User: The target is a putative TniB-like transposition protein from Pseudomonas putida, possibly just one domain of it.

Target sequence: MDTRIKAMHQEFWIDYNSSEAVFRMINNIANVPGRLTAPALLVVGPGGSGKSAIIAQIPKRVKNSSGLLMLDMAESPEINVKKTLRAELALALNLPSSPGARAKSGDEIPNEIREVIKLRKIWGVVIDEFHDALLRSKQEQRINMSILKKLLGPEYGLKLFCFGTVDARNALNSNTEFKRRFKEIVLDDWVEN

Starting binder, a 63-residue minibinder: MSKADRVRERVAELKEKFPGDPRLRTVATAALASIAEKPEKWAESPLELLELYEEEREEEEAQ

Computed backbone of the complex, before any changes:
Amino acid sequence: MDTRIKAMHQEFWIDYNSSEAVFRMINNIANVPGRLTAPALLVVGPGGSGKSAIIAQIPKRVKNSSGLLMLDMAESPEINVKKTLRAELALALNLPSSPGARAKSGDEIPNEIREVIKLRKIWGVVIDEFHDALLRSKQEQRINMSILKKLLGPEYGLKLFCFGTVDARNALNSNTEFKRRFKEIVLDDWVEN
Amino acid sequence: MSKADRVRERVAELKEKFPGDPRLRTVATAALASIAEKPEKWAESPLELLELYEEEREEEEAQ
Repeated sequence: MDTRIKAMHQEFWIDYNSSEAVFRMINNIANVPGRLTAPALLVVGPGGSGKSAIIAQIPKRVKNSSGLLMLDMAESPEINVKKTLRAELALALNLPSSPGARAKSGDEIPNEIREVIKLRKIWGVVIDEFHDALLRSKQEQRINMSILKKLLGPEYGLKLFCFGTVDARNALNSNTEFKRRFKEIVLDDWVEN
Repeated sequence: MSKADRVRERVAELKEKFPGDPRLRTVATAALASIAEKPEKWAESPLELLELYEEEREEEEAQ
């Protein structure tokens, strides 16, 4: 076999296997009935283009992707206040993210968010830079974990598709409830041999 | 007519069609807040949200 053909085959094989596995899992999870606690997926990879490329292809590769809400937890240097998971959820729905959104506690989700999710037939949430939601003070982490639990629970029944580094895996593994709920795909098959 | 005026007019119509529904207040609040908070981030029209509410209520009453 020609060396050029072998090299092309290797790159196609690696890219095809890792991205196809993610899209298959997202589509499989999308078909899980909503009466149970919704399943979740963690896609783990080093900081880099593999996760971003997969997220960019979701509209083309995932059925009914219009029902996926896209969140990015990356810190913004222009804002003095850290992103909160609740605020980013509201922003993705084009709703107020300020404390005046009738939240009764840090982990309460306003009724407006719940109603809009239902009316727009949102069935899942994609969370990019997921480690930034979890690498917080213990209080902030508990608040974000409580919100994630509510989204997965029977009130919302939303599937979660989280993209992050190994730090996100480590943070999730410290919580036994989430440890059982998250399926995992690792992208470190991107090997430079 | 402003987008907020159109939303309020549509809410008044829906209030007569589905009287006494507290969900309508929640949906109207969301639609009006969407106009005021982030106009440049419009993924869906606030009026479309009210139309989705009407469709869901019509389906519920037809069951």

Where does the binder sit?

Advisor: Its second and third helices rest against a helical stretch of the target bearing N111, E112, E115, V116, L119 and R120, and a loop containing N94, L95 and P96. All structures and binding effects here are computed estimates, untested by experiment.

User: Take the starting binder as the reference, to be replaced whenever a mutant beats it. With E59A, is binding tightened or loosened?

Advisor: Seemingly neither, in the prediction. Position 59, in the binder's third helix, makes no lasting target contact as glutamate or alanine.

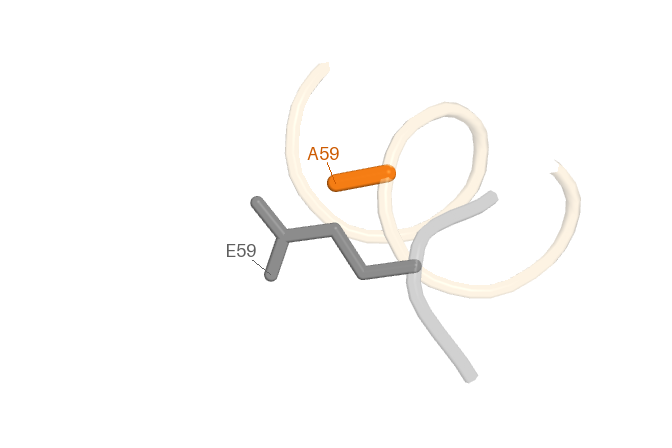
E59A, with no target residue close enough to draw; close-ups show old side chains gray, new ones orange and target residues blue. Each close-up shows one of several predicted models, with close polar atoms joined by dashes; the text follows the consensus of the predictions, so the two can differ.

User: Does K38E make the association less stable?

Advisor: Yes, it is predicted to be less stable. The binder's loop lysine only grazes target L91, and glutamate makes no persistent contact. Binder S34 also loses its hydrogen bond to the target's N94 backbone, and binder E44 its salt bridge with target R120. The charge reversal may act indirectly, by shifting the pose.

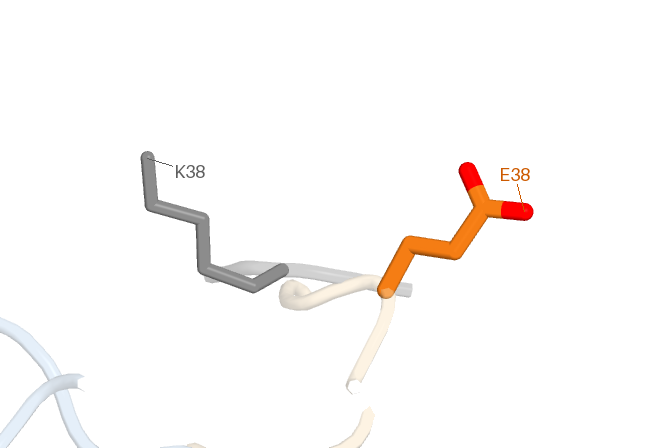
K38E, with the old binder laid onto the new pose and no target residue near enough to draw.

User: Does A30W impair binding?

Advisor: Yes, predicted binding is severely impaired. The alanine, in the binder's second helix, nestles against target E112. Tryptophan yields no reliable bound arrangement, probably because its double ring cannot fit there.

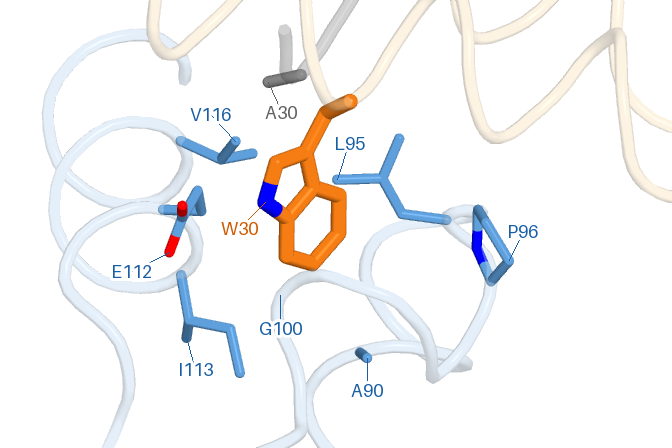
A30W, with target residues including L95, P96, E112 and V116.

User: Is E44Y a help, a hindrance or neither?

Advisor: A major hindrance, as modelled. The glutamate in the third helix lies against target R120 and forms a salt bridge with it. Neutral tyrosine cannot pair charges, which may contribute, but the mutant's placement is too uncertain to tell.

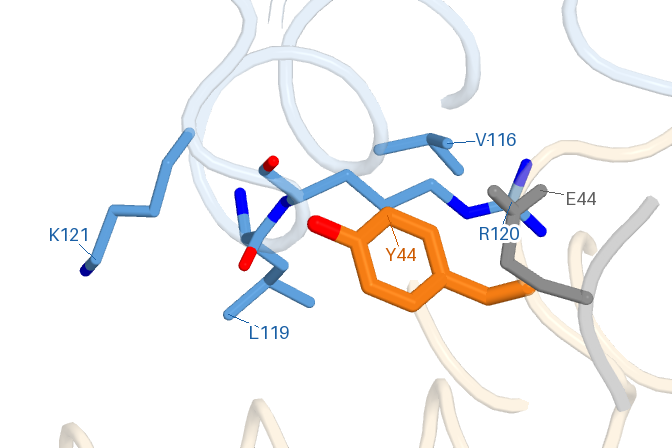
E44Y laid onto the earlier design's pose, with target V116, L119, R120 and K121.

User: Is A30F expected to enhance or reduce affinity?

Advisor: It is expected to reduce it sharply. Alanine's contact with target E112 again gives way to an uncertain pose. With both aromatic replacements faring badly, the likely lesson is limited room.

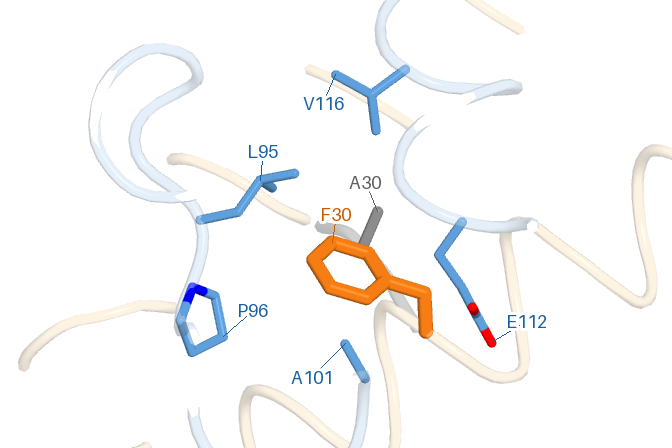
A30F, with target L95, P96, A101, E112 and V116.

User: Can L49M out-bind the reference?

Advisor: No, it is predicted to fall far short. This third-helix leucine covers the target's hydrophobic V116 and L119, whereas methionine gives no dependable pose. Both side chains are nonpolar, so leucine's branched shape may matter.

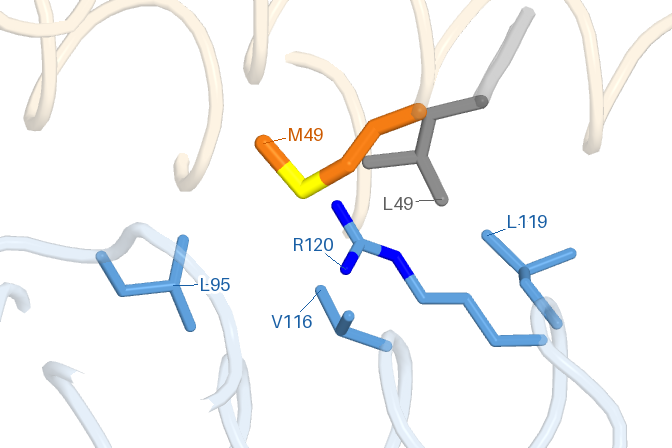
L49M, with target L95, V116, L119 and R120.

User: Does L52Y tighten or loosen binding?

Advisor: It loosens it greatly, by the look of the prediction. Binder L52, a turn further along, leans on target L119. Tyrosine leaves the docking unresolved; its longer, polar-tipped ring may be hard to accommodate.

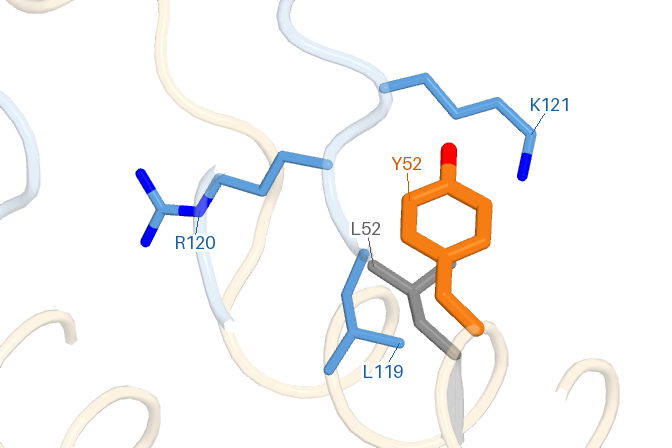
L52Y, with target L119, R120 and K121.

User: Is the complex less stable with R23N?

Advisor: Yes, much less stable, as computed. The arginine in the second helix rests on target E115 and forms a salt bridge with it. Asparagine, short and uncharged, cannot replace that pairing, which plausibly explains why no convincing pose emerges.

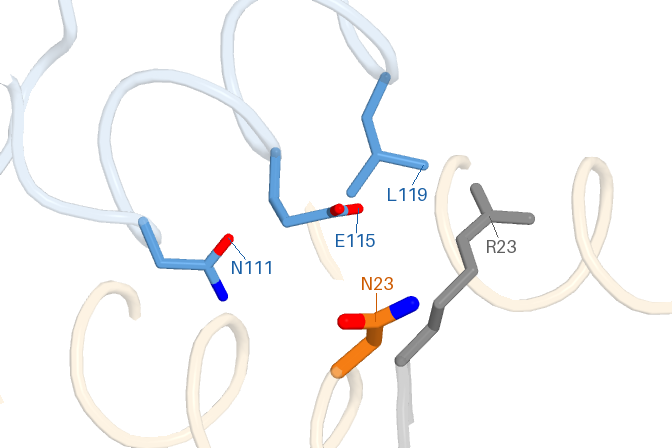
R23N, with target N111, E115 and L119.

User: Does T29K impair binding?

Advisor: No, predicted binding is left intact. Threonine in the second helix touches target E112. Lysine keeps that contact and adds a salt bridge, but also approaches the target's positive R102, so attraction and repulsion may cancel. Binder S34 still touches target N94 but loses its hydrogen bond. The reference stays.

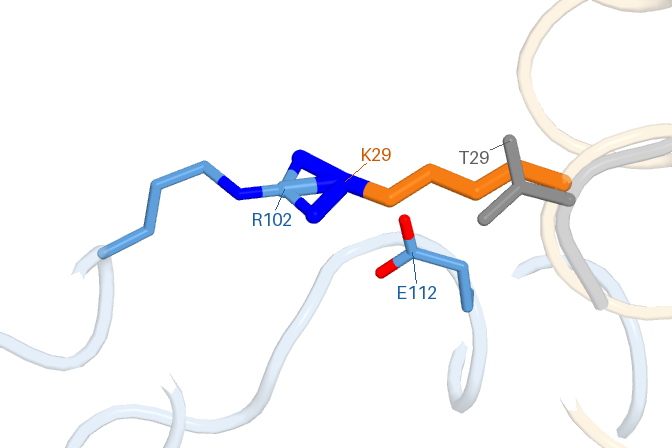
T29K, with target R102 and E112.

User: What is your verdict on Y53V?

Advisor: A serious hindrance, in the model. Valine at this third-helix position still touches target L119, as tyrosine does, but the interface rearranges. Binder S45 gains hydrogen bonds to target N94 and R120, and binder L49 reaches R120. However, binder R23 loses its salt bridge with target E115, and binder V27 leaves E115 and L119. The large ring may prop the binder at an angle that keeps its second helix engaged.

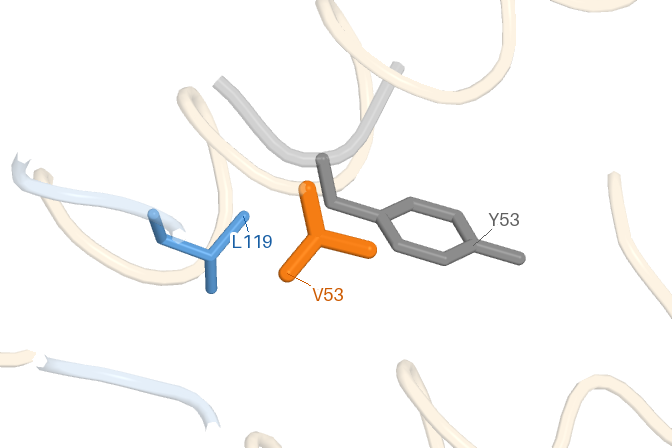
Y53V, with target L119.

User: Should E37I enhance or reduce affinity?

Advisor: It is expected to enhance it. Both side chains, in the second helix, lie against target P96, and hydrophobic isoleucine probably suits proline's nonpolar ring better than a charged glutamate does. The gain comes even though binder S34 trades its hydrogen bond to target N94 for simple contact. The E37I mutant becomes the reference.

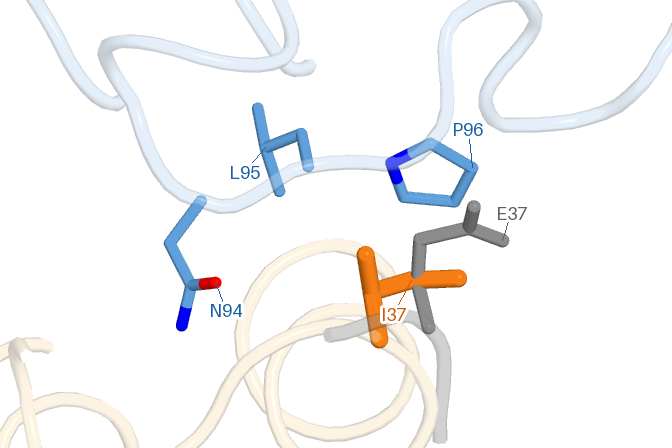
E37I, with target N94, L95 and P96.

User: Can adding L49H out-bind this reference?

Advisor: No, it falls well short in the prediction. Histidine keeps leucine's contact with target V116 but exchanges L119 for R120, and binder T29 leaves target E112. Binder S34 regains its hydrogen bond and S45 touches target N94, apparently without compensating. Taken with methionine, this suggests the patch needs leucine's particular fit.

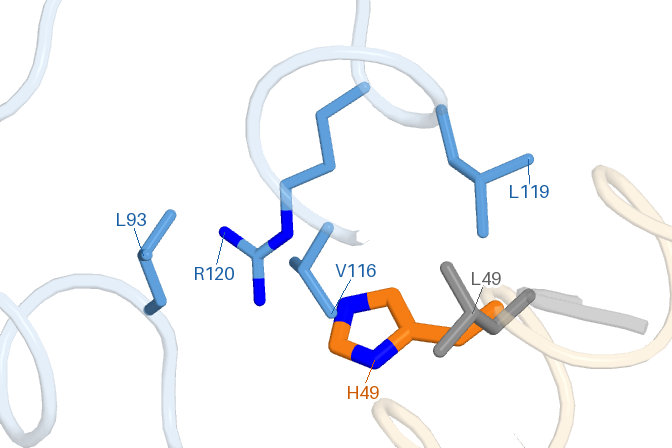
L49H, with target L93, V116, L119 and R120.

User: With T26V, is binding tighter or looser?

Advisor: Apparently neither, as modelled. Threonine and valine have similar shapes, and both sit in the second helix against target N111, E112 and E115. The hydroxyl seems dispensable, and the reference is unchanged.

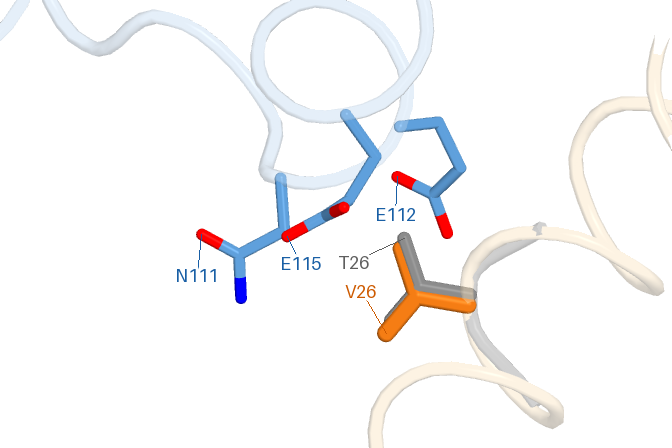
T26V, with target N111, E112 and E115.

User: Does W42Y destabilize the association?

Advisor: No, predicted stability is about the same. This third-helix tryptophan only brushes target N94 and R120, and tyrosine makes no consistent contact, so there seems little to lose. The reference keeps W42.

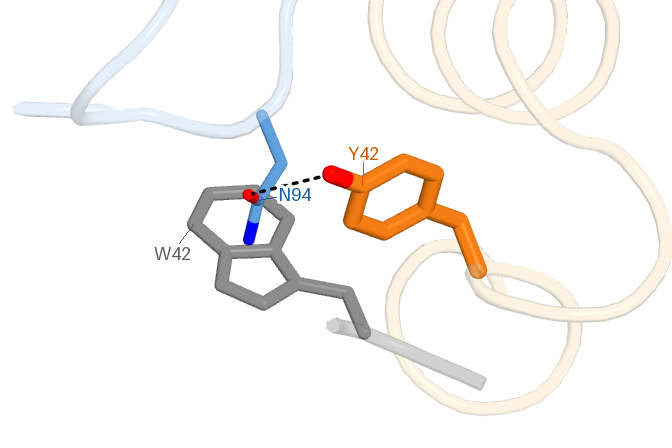
W42Y, with the old binder laid onto the new pose and target N94 drawn.

User: Does P46Q impair binding?

Advisor: No, it greatly improves predicted binding. Proline in the third helix has no sustained target contact, while glutamine hydrogen-bonds to the backbone of target N94, as binder S34 now does again. Binder R23 reaches target L119 and binder A33 reaches target P99, although binder L52 leaves L119. Glutamine's amide probably anchors the target loop, and removing proline may also let the helix settle differently. This mutation is kept.

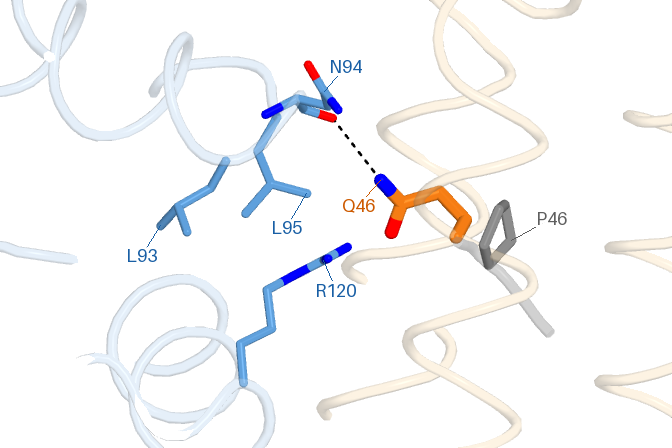
P46Q, with target L93, N94, L95 and R120.

User: Which design is best overall?

Advisor: E37I/P46Q, which has a confidently modelled interface and is predicted to bind far better than the starting binder.

Final sequence: MSKADRVRERVAELKEKFPGDPRLRTVATAALASIAIKPEKWAESQLELLELYEEEREEEEAQ

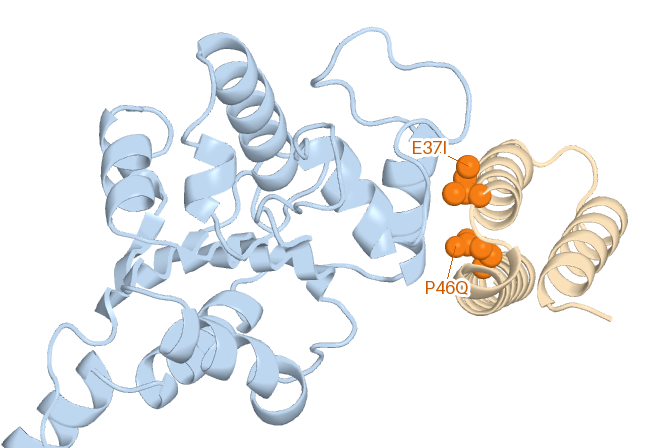
The final complex, with the target pale blue, the binder pale orange and the side chains that differ from the start as orange spheres.

User: What does this target want from a binder?

Advisor: The predictions favor a positive, long side chain at binder position 23, with arginine pairing with target E115, and a small alanine at 30 against target E112. Binder V27, L49 and Y53 cover the hydrophobic patch around target L119. The target loop favors nonpolar isoleucine at 37 on P96 and a hydrogen-bonding glutamine at 46 by the N94 backbone. In the final model, binder W42 and S45 also engage target N94, binder S45 and L52 meet target R120, and binder E56 pairs with target K121.

Binder positions 26, 29, 42 and 59 tolerate the replacements tried. The predictions argue against aromatics at 30, methionine or histidine at 49, asparagine at 23, valine at 53, glutamate at 38, and tyrosine at 44 or 52.